Substitutions in a nanobody against a BrnT family toxin

The target was a BrnT family toxin from Alphaproteobacteria: MKIAFDPAKDASNIAKHGLSLGGFHGFDTDVVAIVDDRFDYGETRFQARGRINGIGYCVIYVETDEGVRVISVRRAHDKEMRRYE

The starting nanobody, numbered sequentially along its chain, was: QVQLQESGGGLVQAGGSLRLSCTYSGQRVIILSMGWFRQAPGKERETVATILMHIRATQYADAVKGRFTISRDNAKDTVYLEMNSLKPEDTAVYYCASRTLGSSLSEFDNWGQGTQVTVSS

Predicted starting complex, target first:
Amino acid sequence: MKIAFDPAKDASNIAKHGLSLGGFHGFDTDVVAIVDDRFDYGETRFQARGRINGIGYCVIYVETDEGVRVISVRRAHDKEMRRYE
Amino acid sequence: QVQLQESGGGLVQAGGSLRLSCTYSGQRVIILSMGWFRQAPGKERETVATILMHIRATQYADAVKGRFTISRDNAKDTVYLEMNSLKPEDTAVYYCASRTLGSSLSEFDNWGQGTQVTVSS
Repeated sequence: MKIAFDPAKDASNIAKHGLSLGGFHGFDTDVVAIVDDRFDYGETRFQARGRINGIGYCVIYVETDEGVRVISVRRAHDKEMRRYE
Repeated sequence: QVQLQESGGGLVQAGGSLRLSCTYSGQRVIILSMGWFRQAPGKERETVATILMHIRATQYADAVKGRFTISRDNAKDTVYLEMNSLKPEDTAVYYCASRTLGSSLSEFDNWGQGTQVTVSS
């Protein structure tokens, strides 16, 4: 599976959240993805929350023919994680 | 080619539970996604639940959210569908399917033979 990202989105994500999109390699456990319908992005975006080495993250991504393209990654605190776990 | 074998179907009363299993074997291909699908008599086959294997993201049809859970066990090369609070309208043949690297986004290209689930009222 290919996990891709746009360099401009990566730069924006680092500036906003302190995290590189290139650092995301999947969650440690199965997590539910939901459609991110906050805006009309012109593509179907998914939101998923999961833990990586015990730390919670919220990831926005698009499915592609080769895997996924990551749009954003941010940390999600334990309170947020419990709402969606 | 990926070979898929479903098991765990049967007859159950409404409100009951079943767990379906799908073992996948035998090939050096990269599996991007696994999924459970169902087809009731006279209806089109529909998606029940899917999982992106690498990042472990799951999705569910609205009709099964909160009642069904897709999961995997890499040690056993198995994907499960836990079905709780079963309803007569869940009666169908359930199929396991996989999408491998190089397939179109919308195409699951390997299918199991199906397992019958019947929910009596």

All structures and effects described here were computed from models of the interface, not measured.

The first mutant, Thr58Pro + Leu101Asp, was a far poorer predicted binder than the start. Thr58 in CDR2 had formed backbone hydrogen bonds with target Val31 and Ala33, and proline lacks the amide hydrogen for such pairing. That may explain the result, but the mutant could not be placed reliably and neither substitution was tested alone.

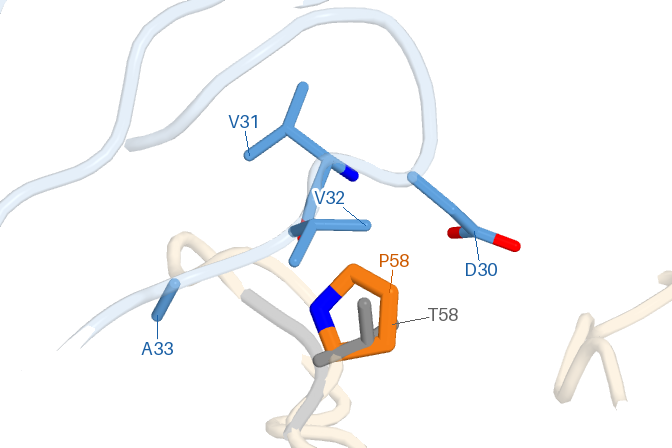
Thr58Pro overlaid on the earlier pose, with the old side chain gray, the new one orange and target Asp30 to Ala33 blue. Dashes in these pictures mark polar contacts in a single prediction; only those that persist from model to model count as bonds in the text.

Leu101Glu was predicted to boost binding greatly and became the current lead. This CDR3 residue still lay against target Glu66, now placing like charges together, which hardly explains a gain. The benefit may have come from the surrounding loop: binder Arg99 gained a salt bridge to target Glu63, and Gly102 replaced Leu105 in hydrogen bonding to target Asp65.

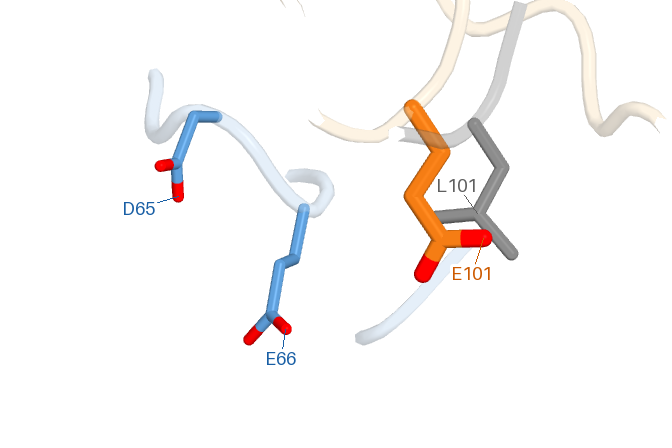
Leu101Glu beside target Asp65 and Glu66.

With Leu52Phe + Ser103Leu, predicted binding was much weaker. The phenylalanine kept contact with target Met1 and Val68 and added Glu63 and Gly67, but binder Gln59 lost its hydrogen bond to Glu63. Position 103 only grazed target Asp65 either way, so the ring may have been too bulky for its site.

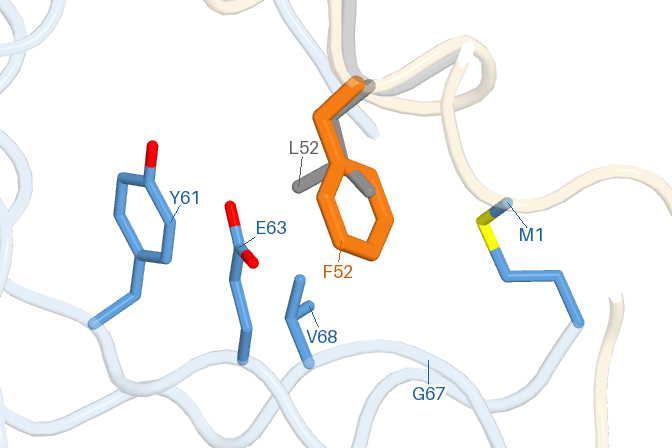
Leu52Phe among target Met1, Tyr61, Glu63, Gly67 and Val68.

Ser33Lys + Leu105Pro gave a better predicted binder, and both joined Glu101 in the current lead. Ser33 in CDR1 had no stable partner, whereas lysine formed a salt bridge with target Glu63, which lost its bond to binder Gln59. Proline kept leucine's contacts with target Glu63 and Thr64. The new charge pair is a plausible cause, although proline may also have steadied CDR3.

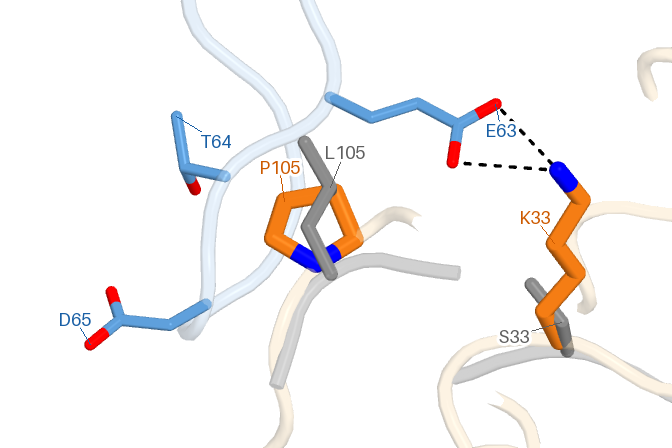
Ser33Lys and Leu105Pro with target Glu63, Thr64 and Asp65.

Gly102Met + Ser103Gln was predicted to diminish binding sharply. Gly102 had bonded backbone to backbone with target Asp65, while methionine made no lasting contact and position 103 stayed peripheral. Glycine may allow a loop shape that larger residues cannot easily adopt.

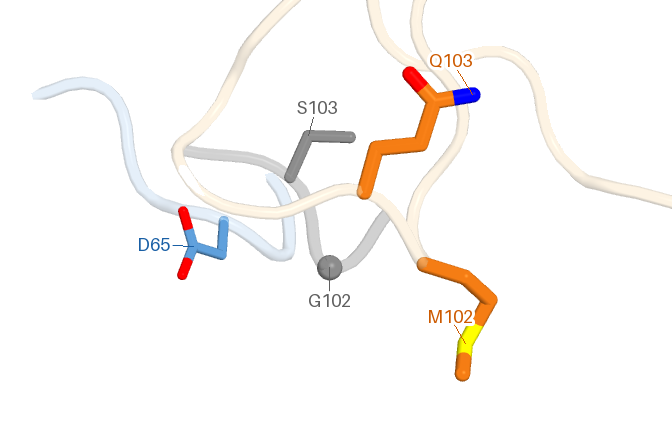
Gly102Met and Ser103Gln near target Asp65.

Leu32Gly made a far poorer predicted binder. This CDR1 leucine had rested against target Met1, Glu66 and Gly67, and glycine held none of those contacts. New hydrogen bonds elsewhere apparently could not make up for the missing side chain.

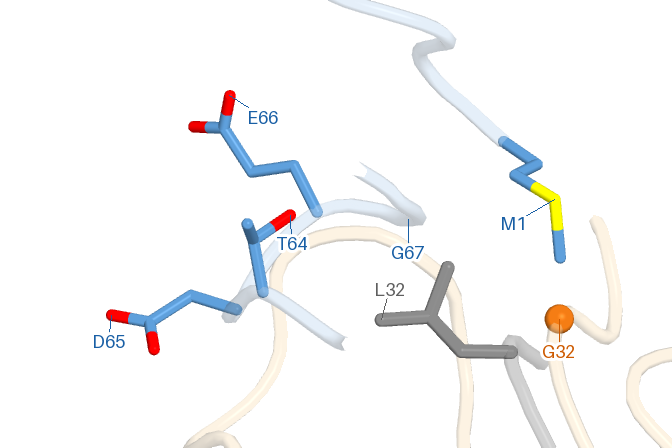
Leu32Gly with target Met1 and the loop from Thr64 to Gly67.

Predicted binding was much weaker for Ile30Leu + Arg56Thr. Leu30 settled against target Met1, but threonine gave up arginine's salt bridge to target Asp30 and its hydrogen bond to the Asp28 backbone. Neighbouring binder Ile55 also lost contact with target Ile3 and its backbone bond to Phe27, suggesting that this stretch of CDR2 had loosened.

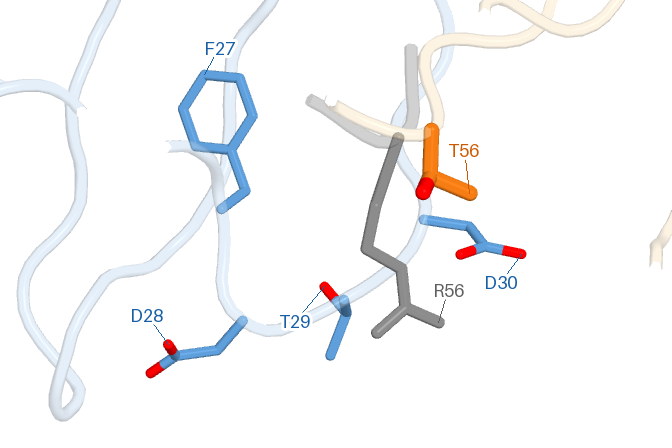
Arg56Thr beside target Phe27, Asp28, Thr29 and Asp30.

Leu32Ala was predicted to diminish binding greatly. Like glycine, alanine lost the contacts with target Met1, Glu66 and Gly67. The trouble with glycine was therefore probably more than flexibility: the position seemed to need a side chain long enough to reach the target.

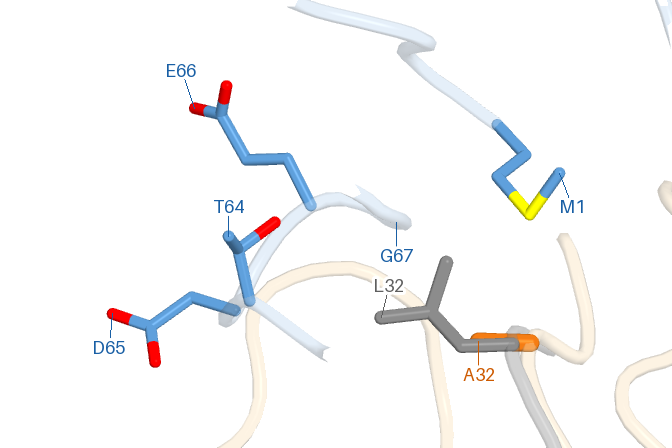
Leu32Ala with target Met1, Glu66, Gly67 and nearby residues.

Ala57Leu + Ser103Leu was a poorer predicted binder than the current lead. Leu57 added target Phe27 and Val31 to alanine's contact with Tyr61, while Leu103 stayed at the margin. However, binder Leu52 came away from target Tyr61, and His54 from Ile3, so the larger residue may have displaced its neighbours.

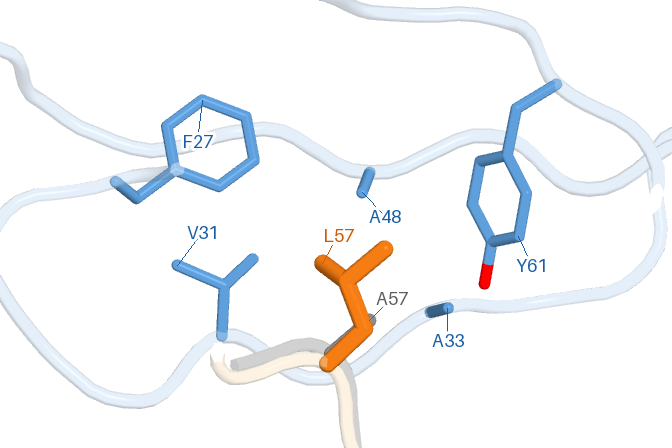
Ala57Leu among target Phe27, Val31, Ala33, Ala48 and Tyr61.

Ser103Arg left predicted binding essentially unchanged and was not kept. Arginine might have paired with target Asp65, but like serine it merely brushed that residue. An opposite charge nearby seemed to offer little without a steady contact.

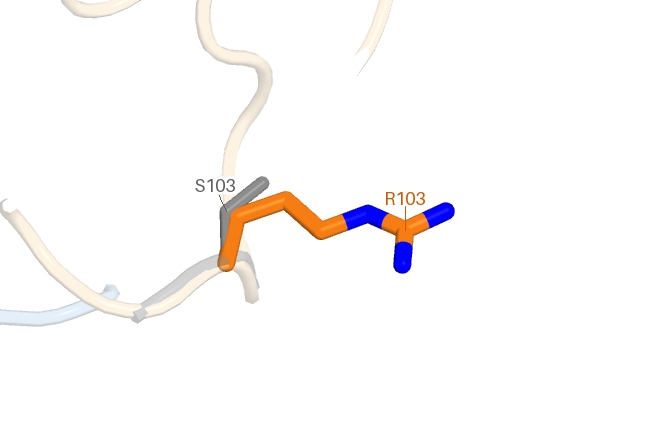
Ser103Arg, with no target residue close enough to be drawn.

For Leu52Arg + Arg99Lys, predicted binding was far weaker. Arg52 gained a salt bridge to target Glu63, but Lys99 lost both arginine's bridge to that residue and its hydrogen bond to the target Thr64 backbone. Positive charge alone did not preserve the contacts at 99, and burying a charge beside target Tyr61 and Val68 may have added a cost.

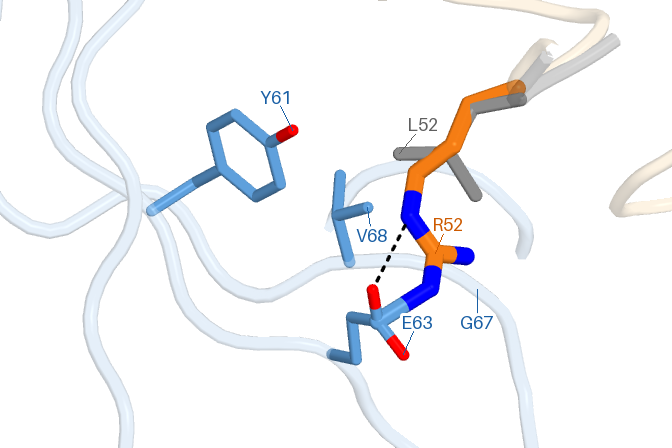
Leu52Arg with target Tyr61, Glu63, Gly67 and Val68.

Leu32Asn + Arg56His produced a much poorer predicted binder. The polar asparagine touched target Met1 but no longer Glu66 or Gly67. Histidine hydrogen bonded to target Asp30, yet lacked arginine's salt bridge and its bond to Asp28. Either loss could have mattered, and a new bridge from binder Arg72 to Asp30 apparently did not compensate.

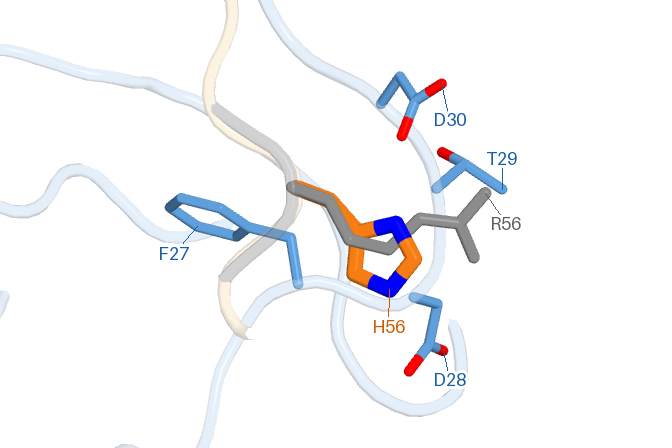
Arg56His against the target loop from Phe27 to Asp30.

His54Leu made no appreciable difference to predicted binding, so the current lead stood. Both side chains lay against target Met1 and Ile3, suggesting that this contact did not depend on histidine's polar ring.

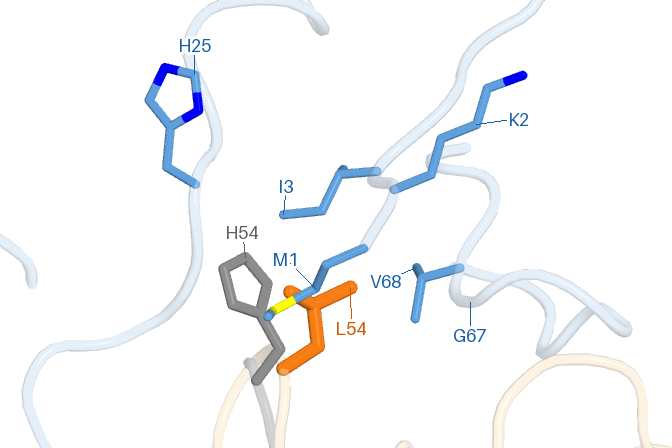
His54Leu near target Met1, Lys2, Ile3 and His25.

Leu52Ile + Arg99Ile was predicted to diminish binding. Ile52 retained the contacts with target Tyr61 and Glu63 and added Val68. The nonpolar Ile99 could replace neither arginine's salt bridge to Glu63 nor its bond to target Thr64, making it the likelier cause, though it was not tested alone.

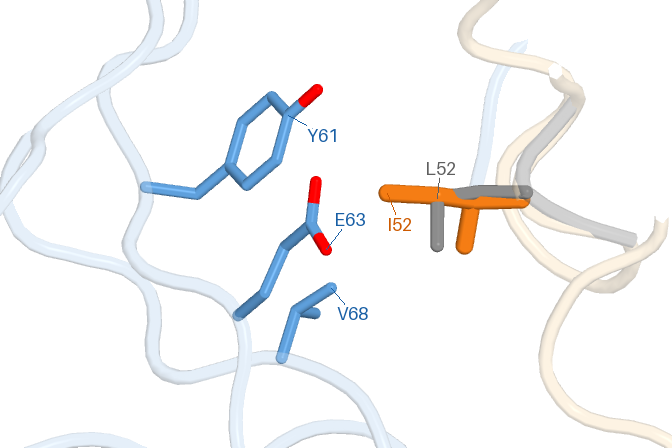
Leu52Ile beside target Tyr61, Glu63 and Val68.

With Arg56Asn + Thr58Ile, predicted binding was weaker. Backbone pairing with target Val31 and Ala33 survived, but Arg56's salt bridge to Asp30 and Thr58's additional bond to Val31 disappeared. Asn56 bonded to the target Phe27 backbone and binder Arg72 bridged to Asp30, perhaps offsetting part of the loss.

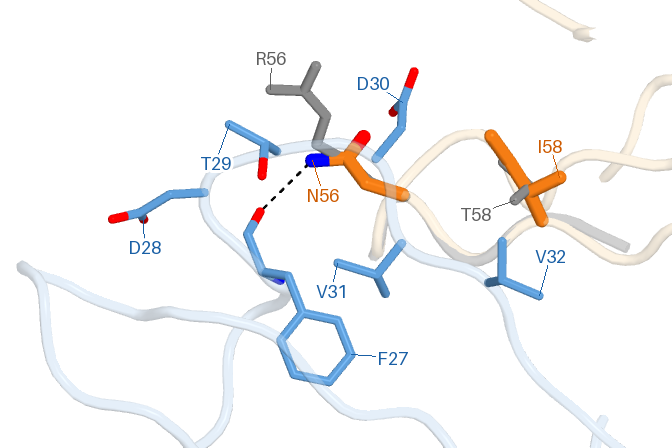
Arg56Asn and Thr58Ile along target Phe27 to Val32.

His54Leu + Pro105Tyr was about level with the current lead in predicted binding and was not adopted. Tyr105 added packing and a backbone hydrogen bond with target Asp65, while Leu54 exchanged target Met1 and Ile3 for Lys2, and binder Leu32 also lost Met1. The gains and losses may have cancelled.

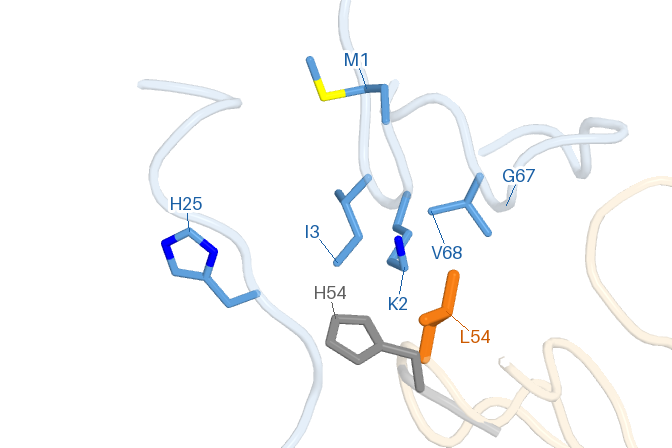
His54Leu with target Met1, Lys2, Ile3, His25, Gly67 and Val68.

Lys33Arg + Leu52Pro was a far poorer predicted binder. Lys33 had bridged to target Glu63, and Leu52 had rested against Tyr61 and Glu63. No reliable arrangement emerged for the mutant, so its contacts cannot explain the result, although proline may have distorted the start of CDR2.

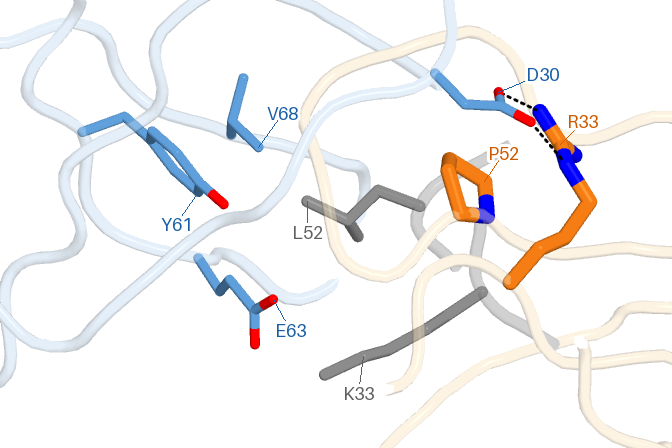
Lys33Arg and Leu52Pro with target Asp30, Tyr61, Glu63 and Val68.

The best design overall carried Ser33Lys + Leu101Glu + Leu105Pro. Its predicted binding was much stronger than that of the start, with an interface modelled at moderate confidence.

Its sequence was: QVQLQESGGGLVQAGGSLRLSCTYSGQRVIILKMGWFRQAPGKERETVATILMHIRATQYADAVKGRFTISRDNAKDTVYLEMNSLKPEDTAVYYCASRTEGSSPSEFDNWGQGTQVTVSS

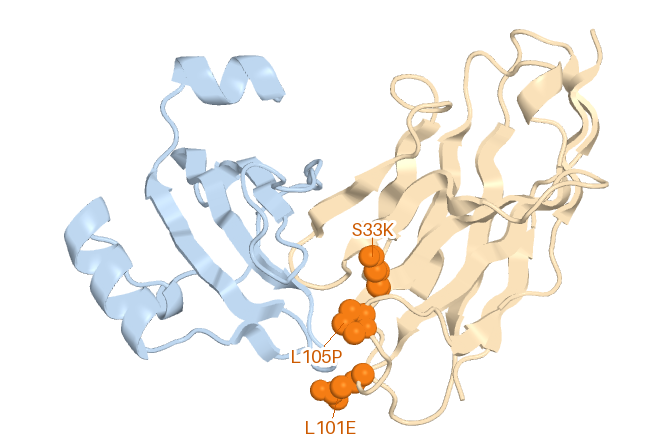
The final complex, with the target pale blue, the binder pale orange and the side chains that differ from the start as orange spheres.

So what does this target want from a binder? The predictions favored a CDR2 whose backbone pairs with target Phe27, Val31 and Ala33, with a long, positive Arg56 reaching Asp30 and a hydrogen-bonding Thr58 beside Val31. Binder Ile55 sat among the target's hydrophobic Ile3, Phe24, Tyr61 and Val68, though it was never varied. Around target Glu63, they favored positive charge from Lys33 and Arg99, and against target Met1, Glu66 and Gly67, the nonpolar reach of Leu32.

In CDR3, they favored glycine at 102 for backbone contact with target Asp65, and glutamate over leucine at 101, probably for an indirect reason. Binder positions 54, 103 and 105 tolerated some change. The predictions argued against shortening Leu32 and, on evidence from paired substitutions only, against replacing Arg56 or Arg99, adding bulk at 52, 57 or 102, or putting proline at 52 or 58.